Biochemist: The target is an anti-sigma factor antagonist from Thermotogota.

Target sequence: MLKVNEENGWSIVHMQDELDMSNSNQFKEEVIRVLIENGKTHVALDFSSLEYIDSSGLGTVVSLHKRCKMNGGKLVIFGISQTLLKLFKLTSLDKALNLYEHKEAVFGSGKQ

Starting binder: SELSEEEIREEIEEIFREISRSASRAAEKKGSPELARLASIYAFGARLAEDEEFSFDSKEDLEELRALAEEEREEIRELLAEQ

Predicted structure:
Amino acid sequence: MLKVNEENGWSIVHMQDELDMSNSNQFKEEVIRVLIENGKTHVALDFSSLEYIDSSGLGTVVSLHKRCKMNGGKLVIFGISQTLLKLFKLTSLDKALNLYEHKEAVFGSGKQ
Amino acid sequence: SELSEEEIREEIEEIFREISRSASRAAEKKGSPELARLASIYAFGARLAEDEEFSFDSKEDLEELRALAEEEREEIRELLAEQ
Repeated sequence: MLKVNEENGWSIVHMQDELDMSNSNQFKEEVIRVLIENGKTHVALDFSSLEYIDSSGLGTVVSLHKRCKMNGGKLVIFGISQTLLKLFKLTSLDKALNLYEHKEAVFGSGKQ
Repeated sequence: SELSEEEIREEIEEIFREISRSASRAAEKKGSPELARLASIYAFGARLAEDEEFSFDSKEDLEELRALAEEEREEIRELLAEQ
């Protein structure tokens, strides 16, 4: 079940502790159906509780980024741990995606 | 004399695939789920490096990524030597 709240024009998705092969496809389908197909194309992923991600999870994040952009919106991520940030840097996702340290930085970028 | 952006991307792809294969072999030999995950991450990175839809901002960013990939290759070699 997708944990989401709306704030300042963003749909904030609160990630659980893992995003991997067991749940990443379902997560992607829920975000598309619940948010993007309902016109919610400014999506912020809250990584604060995320402890584990694998290649399926990374692929899902990239896919959702592309989907939001294609629909005139934007995907951002905040609250990423140093351990996971290293994985993003190894694949250049830190340069290709919109990463913020805290939720407040997201609101400054997307308020209007 | 210098490499094109496409040539740099090919080098990054090859480095990531080398790391992935080495980690995969070690994961199989040691029965290590962590090494298997690492192999999978680098395989994803290799696919991303060749993805035409996934643009990098500049040639400088690509050169920086190559240097990082070379560093990671050495780190993985050291990790495998310790096991």

Structural biologist: Every structure and outcome here is a computer prediction, with no laboratory measurement behind it.

Biochemist: True or false: the binder's Phe44→Leu mutant is predicted to outperform the starting design.

Structural biologist: True, by a wide margin, and it becomes the current lead. On the binder's second helix, Phe44 lies against target Leu58 and Gly59. Leucine keeps Leu58 and trades Gly59 for Thr91, so a smaller, branched side chain may fit this nonpolar surface better.

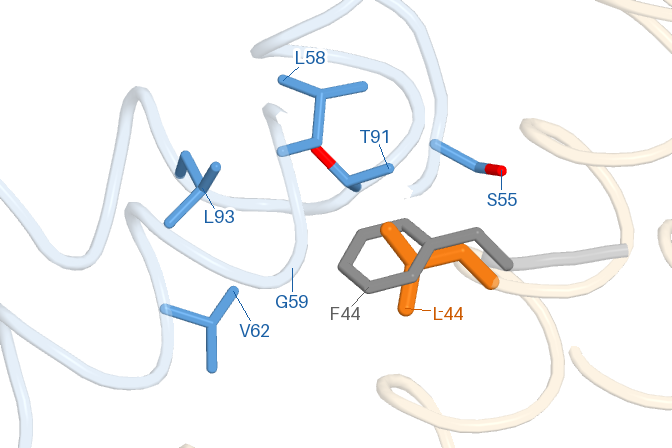
Phe44→Leu near target Leu58, Gly59 and Thr91, with the old side chain gray, the new one orange and target residues blue. Throughout, dashed lines are the polar contacts of just the one model drawn; the text counts only contacts that most of the models share.

Biochemist: Is Leu44→Phe with Arg77→Glu expected to enhance or reduce affinity?

Structural biologist: Expected to reduce it sharply. Phenylalanine gives up target Thr91 for Gly59 again, while binder position 77 has no steady contact either way. Given the previous mutant, the ring is the likelier cause.

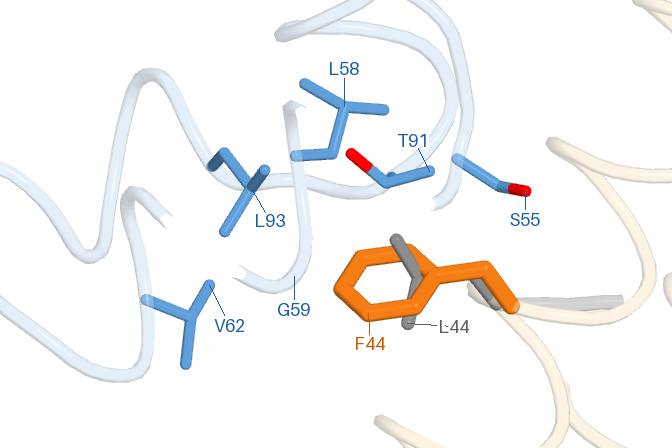
Leu44→Phe near target Leu58, Gly59 and Thr91.

Biochemist: Does Arg37→Ile bind more tightly or more loosely than the current lead?

Structural biologist: Far more loosely, in the prediction, with no reliable placement on the target. Arg37, on the second helix, rests on target Tyr52 and hydrogen-bonds to the Ile53 backbone. Isoleucine's side chain cannot donate that bond.

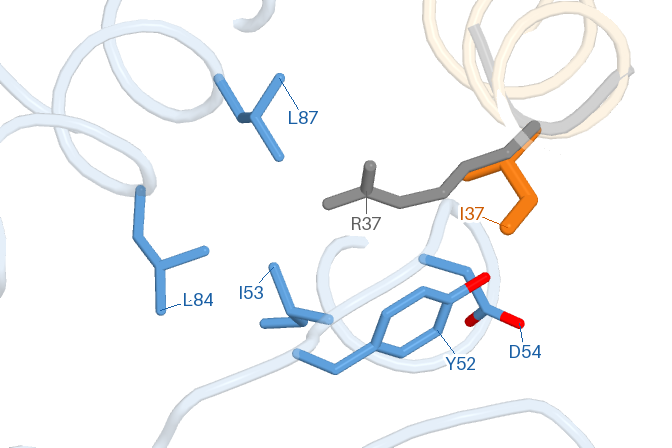
Arg37→Ile overlaid on the earlier pose, near target Tyr52 and Ile53.

Biochemist: After Phe16→Arg and Arg37→Gln, does predicted binding go down?

Structural biologist: Yes, it goes down. Gln37 only grazes the target's Tyr52 loop. On the first helix, Phe16 packs against target Leu90, whereas arginine hydrogen-bonds to that residue's backbone and to Ser92. The new bonds apparently don't offset the losses, which include binder Ile41's contacts with target Leu58 and Leu87.

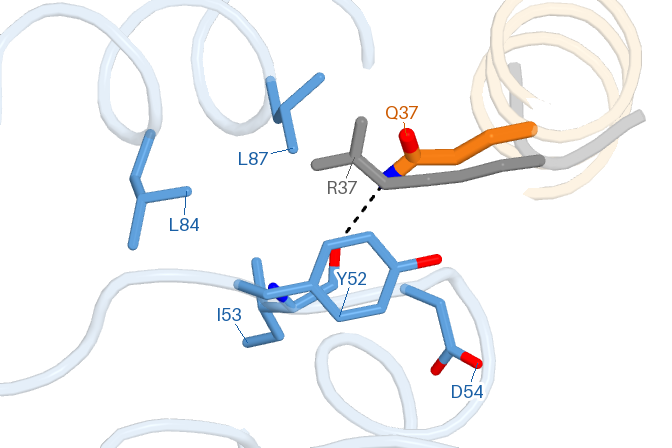
Arg37→Gln near target Tyr52, Ile53 and Asp54.

Biochemist: Does Ile41→Phe leave the target bound more firmly?

Structural biologist: No, much less firmly, as modelled, and the pose becomes uncertain. Ile41, on the second helix, nestles among target Asp54, Ser55, Leu58 and Leu87. A ring probably suits that space poorly.

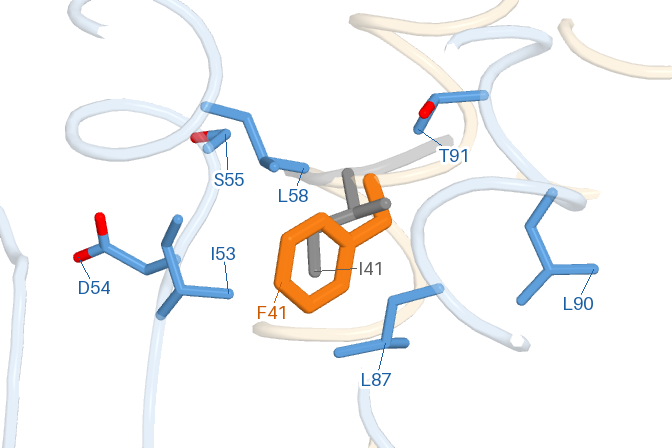
Ile41→Phe near target Asp54, Ser55, Leu58 and Leu87.

Biochemist: True or false: Phe54→Val with Glu75→Tyr would beat the current lead.

Structural biologist: True, it is predicted to, and both changes carry forward. The contacts don't explain why. The binder's loop residue Phe54 covers target Val62, Ser92, Leu93 and Ala96, while valine just brushes Ser92 and Ala96. Tyr75 forfeits glutamate's salt bridge to target Lys86.

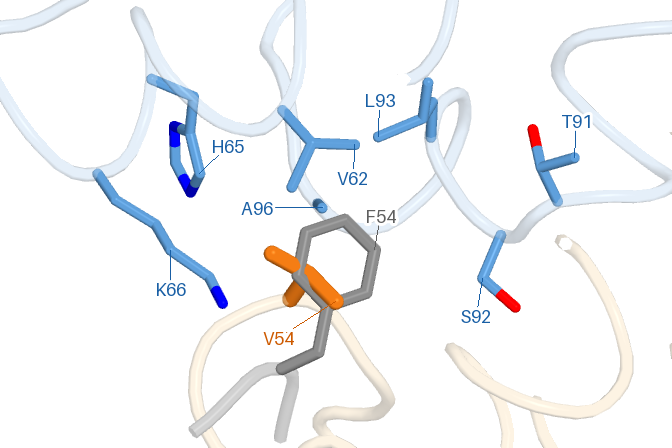
Phe54→Val near target Val62, Ser92, Leu93 and Ala96.

Biochemist: Should Arg37→Asn with Tyr42→Met enhance or reduce affinity?

Structural biologist: The expectation is a large reduction, with no dependable pose. Asparagine may be too short to reach the target's Ile53 backbone, and methionine replaces a ring that leans on target Leu90. Either could contribute.

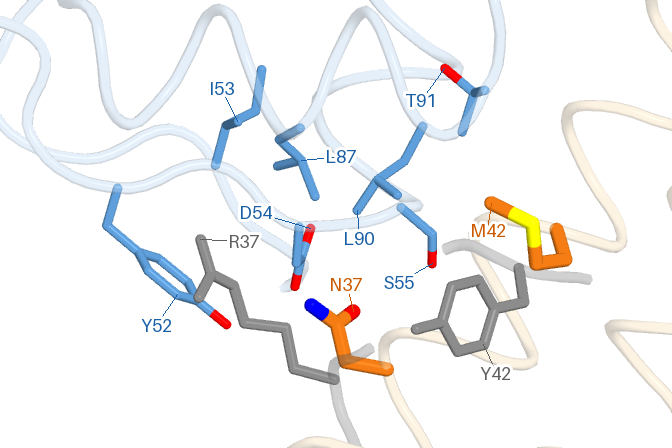
Arg37→Asn and Tyr42→Met near target Tyr52, Ile53 and Leu90.

Biochemist: Is binding tighter or looser with Arg37→Ile and Leu68→Asp?

Structural biologist: Much looser, by prediction, and the binder finds no settled position. Leu68, on the third helix, packs against target Lys89 and Leu90. Aspartate is a poor partner for leucine, but Ile37 alone already causes a drop like this.

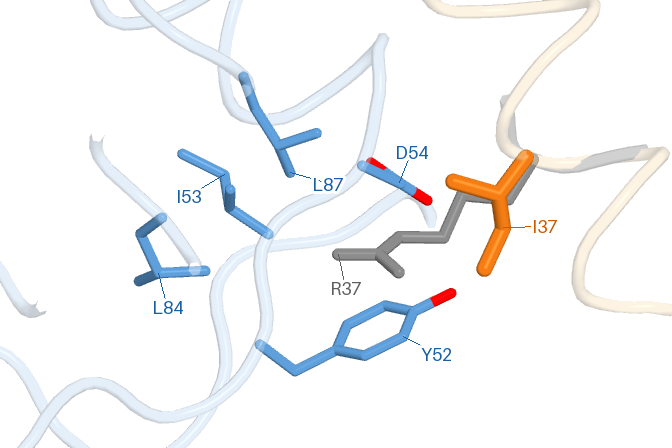
Arg37→Ile overlaid on the earlier pose, beside target Tyr52, Ile53 and Asp54.

Biochemist: Does binding fall after Ile41→Leu?

Structural biologist: Yes, computed binding falls steeply, leaving no trustworthy pose. In the current lead, Ile41 touches target Ser55, Leu58, Leu87 and Leu90. Leucine has the same size but branches farther out, which suggests that shape matters here.

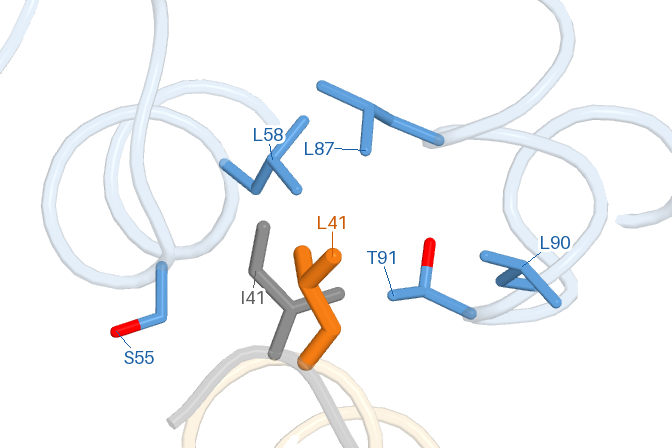
Ile41→Leu near target Ser55, Leu58, Leu87 and Leu90.

Biochemist: Do Val54→Phe and Leu68→Gln hold the target more firmly?

Structural biologist: No, the predicted hold is far weaker. Phe54 spreads over target Val62, Lys66, Leu93 and Ala96, but Gln68 only skims Lys89. Binder positions 16, 41 and 68 all lose target Leu90. That lost nonpolar packing may matter, though the changes can't be separated.

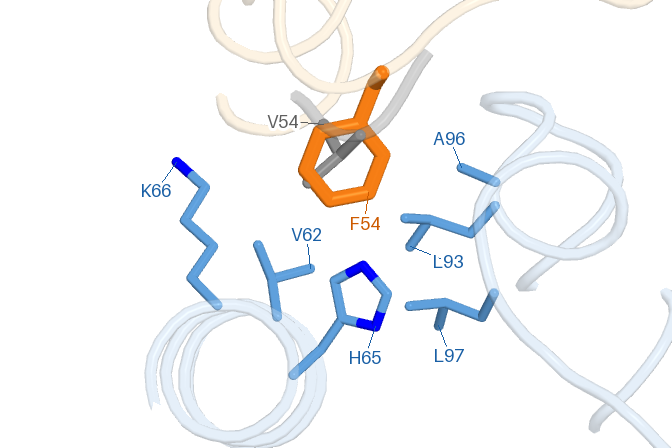
Val54→Phe near target Val62, Lys66, Leu93 and Ala96.

Biochemist: True or false: Ile41→Thr with Phe56→Tyr would outperform the current lead.

Structural biologist: False, it is predicted to fall far short, with its placement unresolved. Threonine branches like isoleucine but is smaller and polar, probably a poor match for the target's leucines. Tyrosine adds a hydroxyl to a loop residue that rests on target Ser92, and its share is unknown.

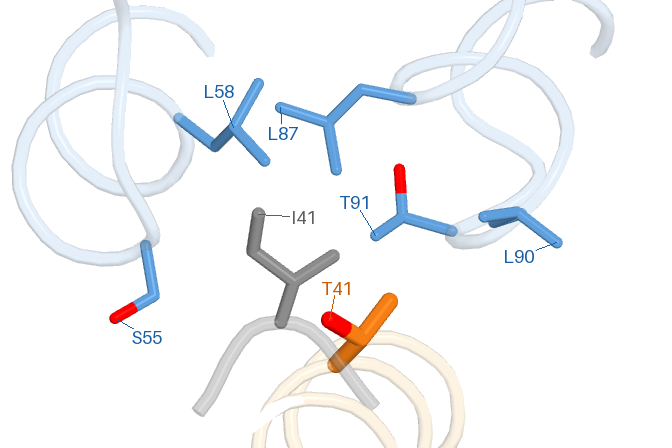
Ile41→Thr near target Leu58, Leu87 and Leu90.

Biochemist: Would Asp61→Lys with Leu65→Val raise or lower affinity?

Structural biologist: They are expected to lower it greatly. Both sit on the third helix. Asp61 forms a salt bridge with target Lys95, whereas lysine brings a like charge and touches Ser92 instead. Val65 loses leucine's faint contacts with target Lys89, Leu90 and Ser92. The charge reversal is a plausible cause, but it isn't isolated.

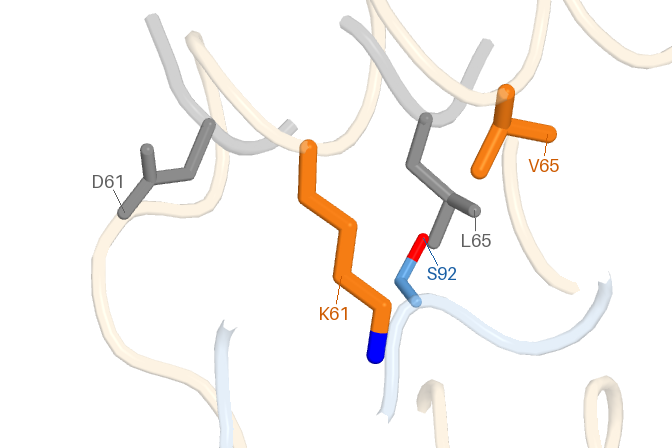
Asp61→Lys and Leu65→Val near target Ser92, with the old binder overlaid on the new pose.

Biochemist: Does Phe56→Pro with Leu79→Glu bind more tightly or more loosely?

Structural biologist: Far more tightly, as modelled, making this the current lead. Pro56 has less contact with target Ser92 than phenylalanine does, and position 79 has no steady partner either way. Elsewhere, binder Ile41 gains target Asp54, and binder Val54 settles against target Ala96. Proline might stiffen the loop helpfully, but neither change can be credited alone.

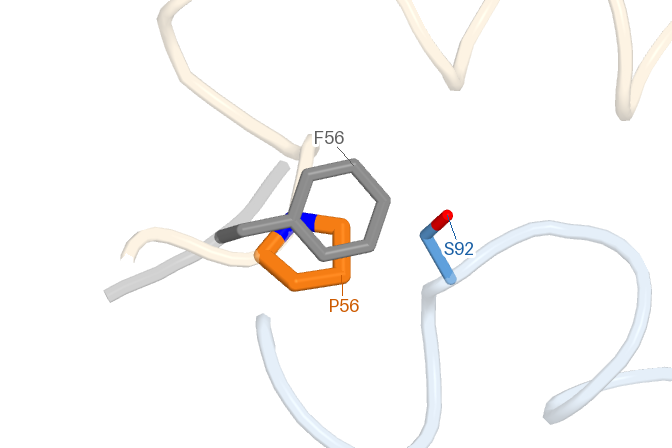
Phe56→Pro near target Ser92.

Biochemist: After Arg37→His and Val54→Arg, does binding go down?

Structural biologist: Yes, the prediction drops heavily and gives no convincing pose. Histidine lacks arginine's reach toward the target's Ile53 backbone. Arg54 puts a long, charged side chain where valine packs against target Ser92 and Ala96. Both could hurt.

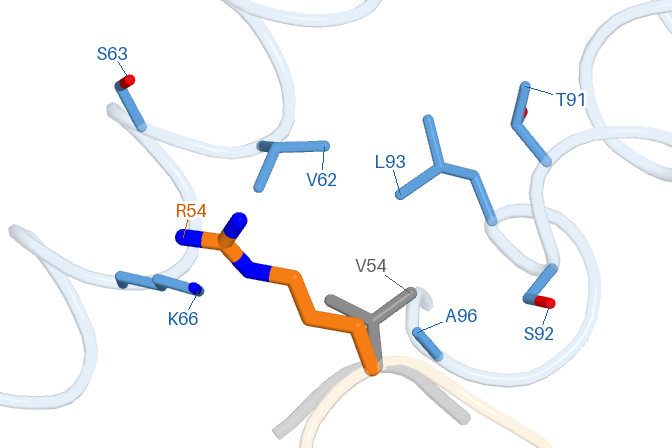
Val54→Arg overlaid on the earlier pose, near target Lys66, Ser92 and Ala96.

Biochemist: Is the target held more firmly with Glu53→Met and Leu65→Ile?

Structural biologist: No, about as firmly in the prediction, so the current lead stays. The binder's loop residue Glu53 pairs with target Lys66. Methionine loses that salt bridge but packs against Lys66 and Lys69, with a backbone hydrogen bond to His65. Binder Ile65 picks up target Lys95. Gains and losses may cancel.

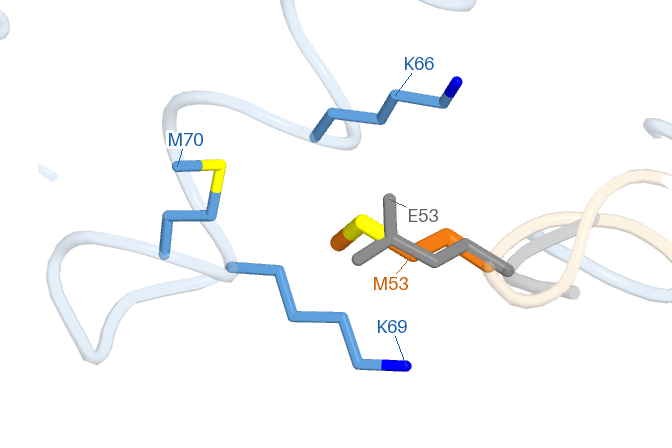
Glu53→Met near target Lys66 and Lys69.

Biochemist: True or false: Ser40→Asp with Glu53→Asp would beat the current lead.

Structural biologist: False, they are predicted to roughly tie, and neither change is kept. Binder position 40 only grazes target Ser55 either way. Asp53 shifts the salt bridge from target Lys66 to Lys69 and adds a backbone hydrogen bond to His65. This edge seems to accept several arrangements.

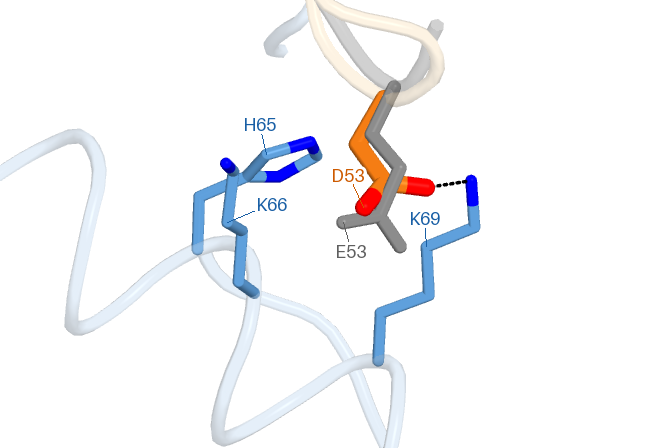
Glu53→Asp near target His65, Lys66 and Lys69.

Biochemist: Is Val54→Ala with Asp61→Pro expected to enhance or reduce affinity?

Structural biologist: Expected to reduce it severely, with no clear pose. Alanine offers less surface to target Ser92 and Ala96. Proline removes the charge that pairs with target Lys95 and could distort the third helix. Their effects can't be untangled.

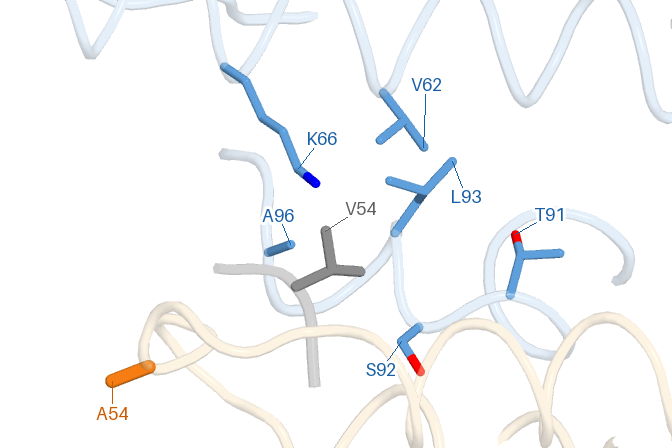
Val54→Ala overlaid on the earlier pose, near target Ser92 and Ala96.

Biochemist: Do Arg37→Ile and Ser40→Thr make binding tighter or looser?

Structural biologist: Far looser, as computed, and the placement is unreliable. Ile37 again cannot supply the bond to the target's Ile53 backbone, which may be explanation enough. We learn little about threonine beside target Ser55.

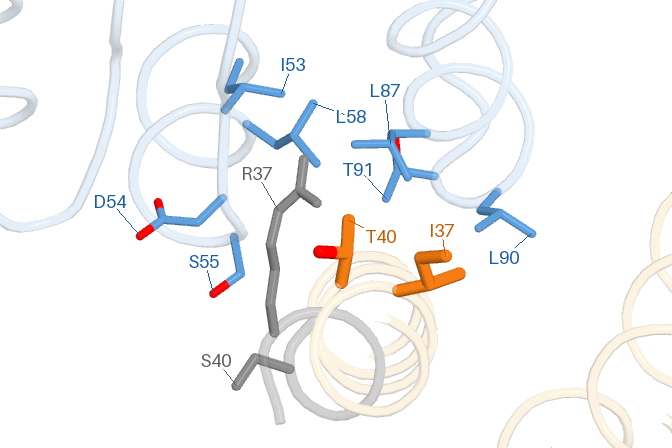
Arg37→Ile and Ser40→Thr overlaid on the earlier pose, near target Ile53, Asp54 and Ser55.

Biochemist: Which design is best overall?

Structural biologist: The one carrying Phe44→Leu, Phe54→Val, Phe56→Pro, Glu75→Tyr and Leu79→Glu. It is predicted to bind far better than the start, with a confidently modelled interface.

Final binder: SELSEEEIREEIEEIFREISRSASRAAEKKGSPELARLASIYALGARLAEDEEVSPDSKEDLEELRALAEEEREYIREELAEQ

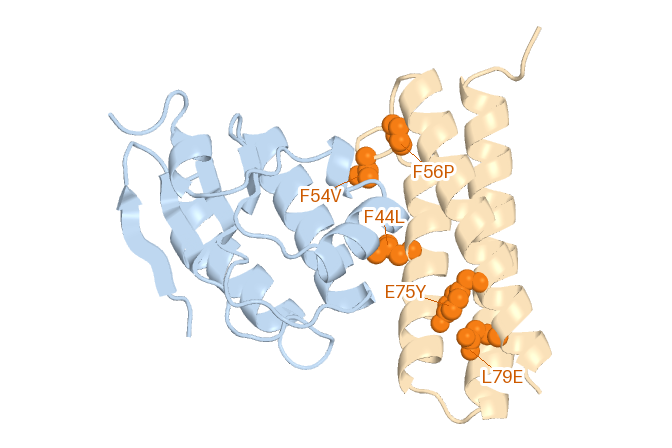
The final complex, with the target pale blue, the binder pale orange and the changed side chains as orange spheres.

Biochemist: So what does this target want from a binder?

Structural biologist: The predictions favor well-fitted nonpolar side chains on the target's Leu58, Leu87, Leu90 and Thr91. That means isoleucine at binder position 41 and leucine at 44, with Phe16, Tyr42 and Leu68 around target Leu90. They also favor binder Arg37, long enough to lie on target Tyr52 and bond to the Ile53 backbone. Every mutant replacing it fares worse.

Around that core, the best design pairs acids with the target's lysines: binder Asp51 and Glu53 with Lys66, Asp61 and Glu64 with Lys95, and Glu72 with Lys86. Position 53 seems tolerant. Compact Val54 and Pro56 appear to suit the binder's loop, though each arrives alongside another change.

The predictions argue against phenylalanine at 41 or 44, and against even leucine at 41. On evidence from paired changes only, they also discourage polar residues at 68 and giving up the acid at 61.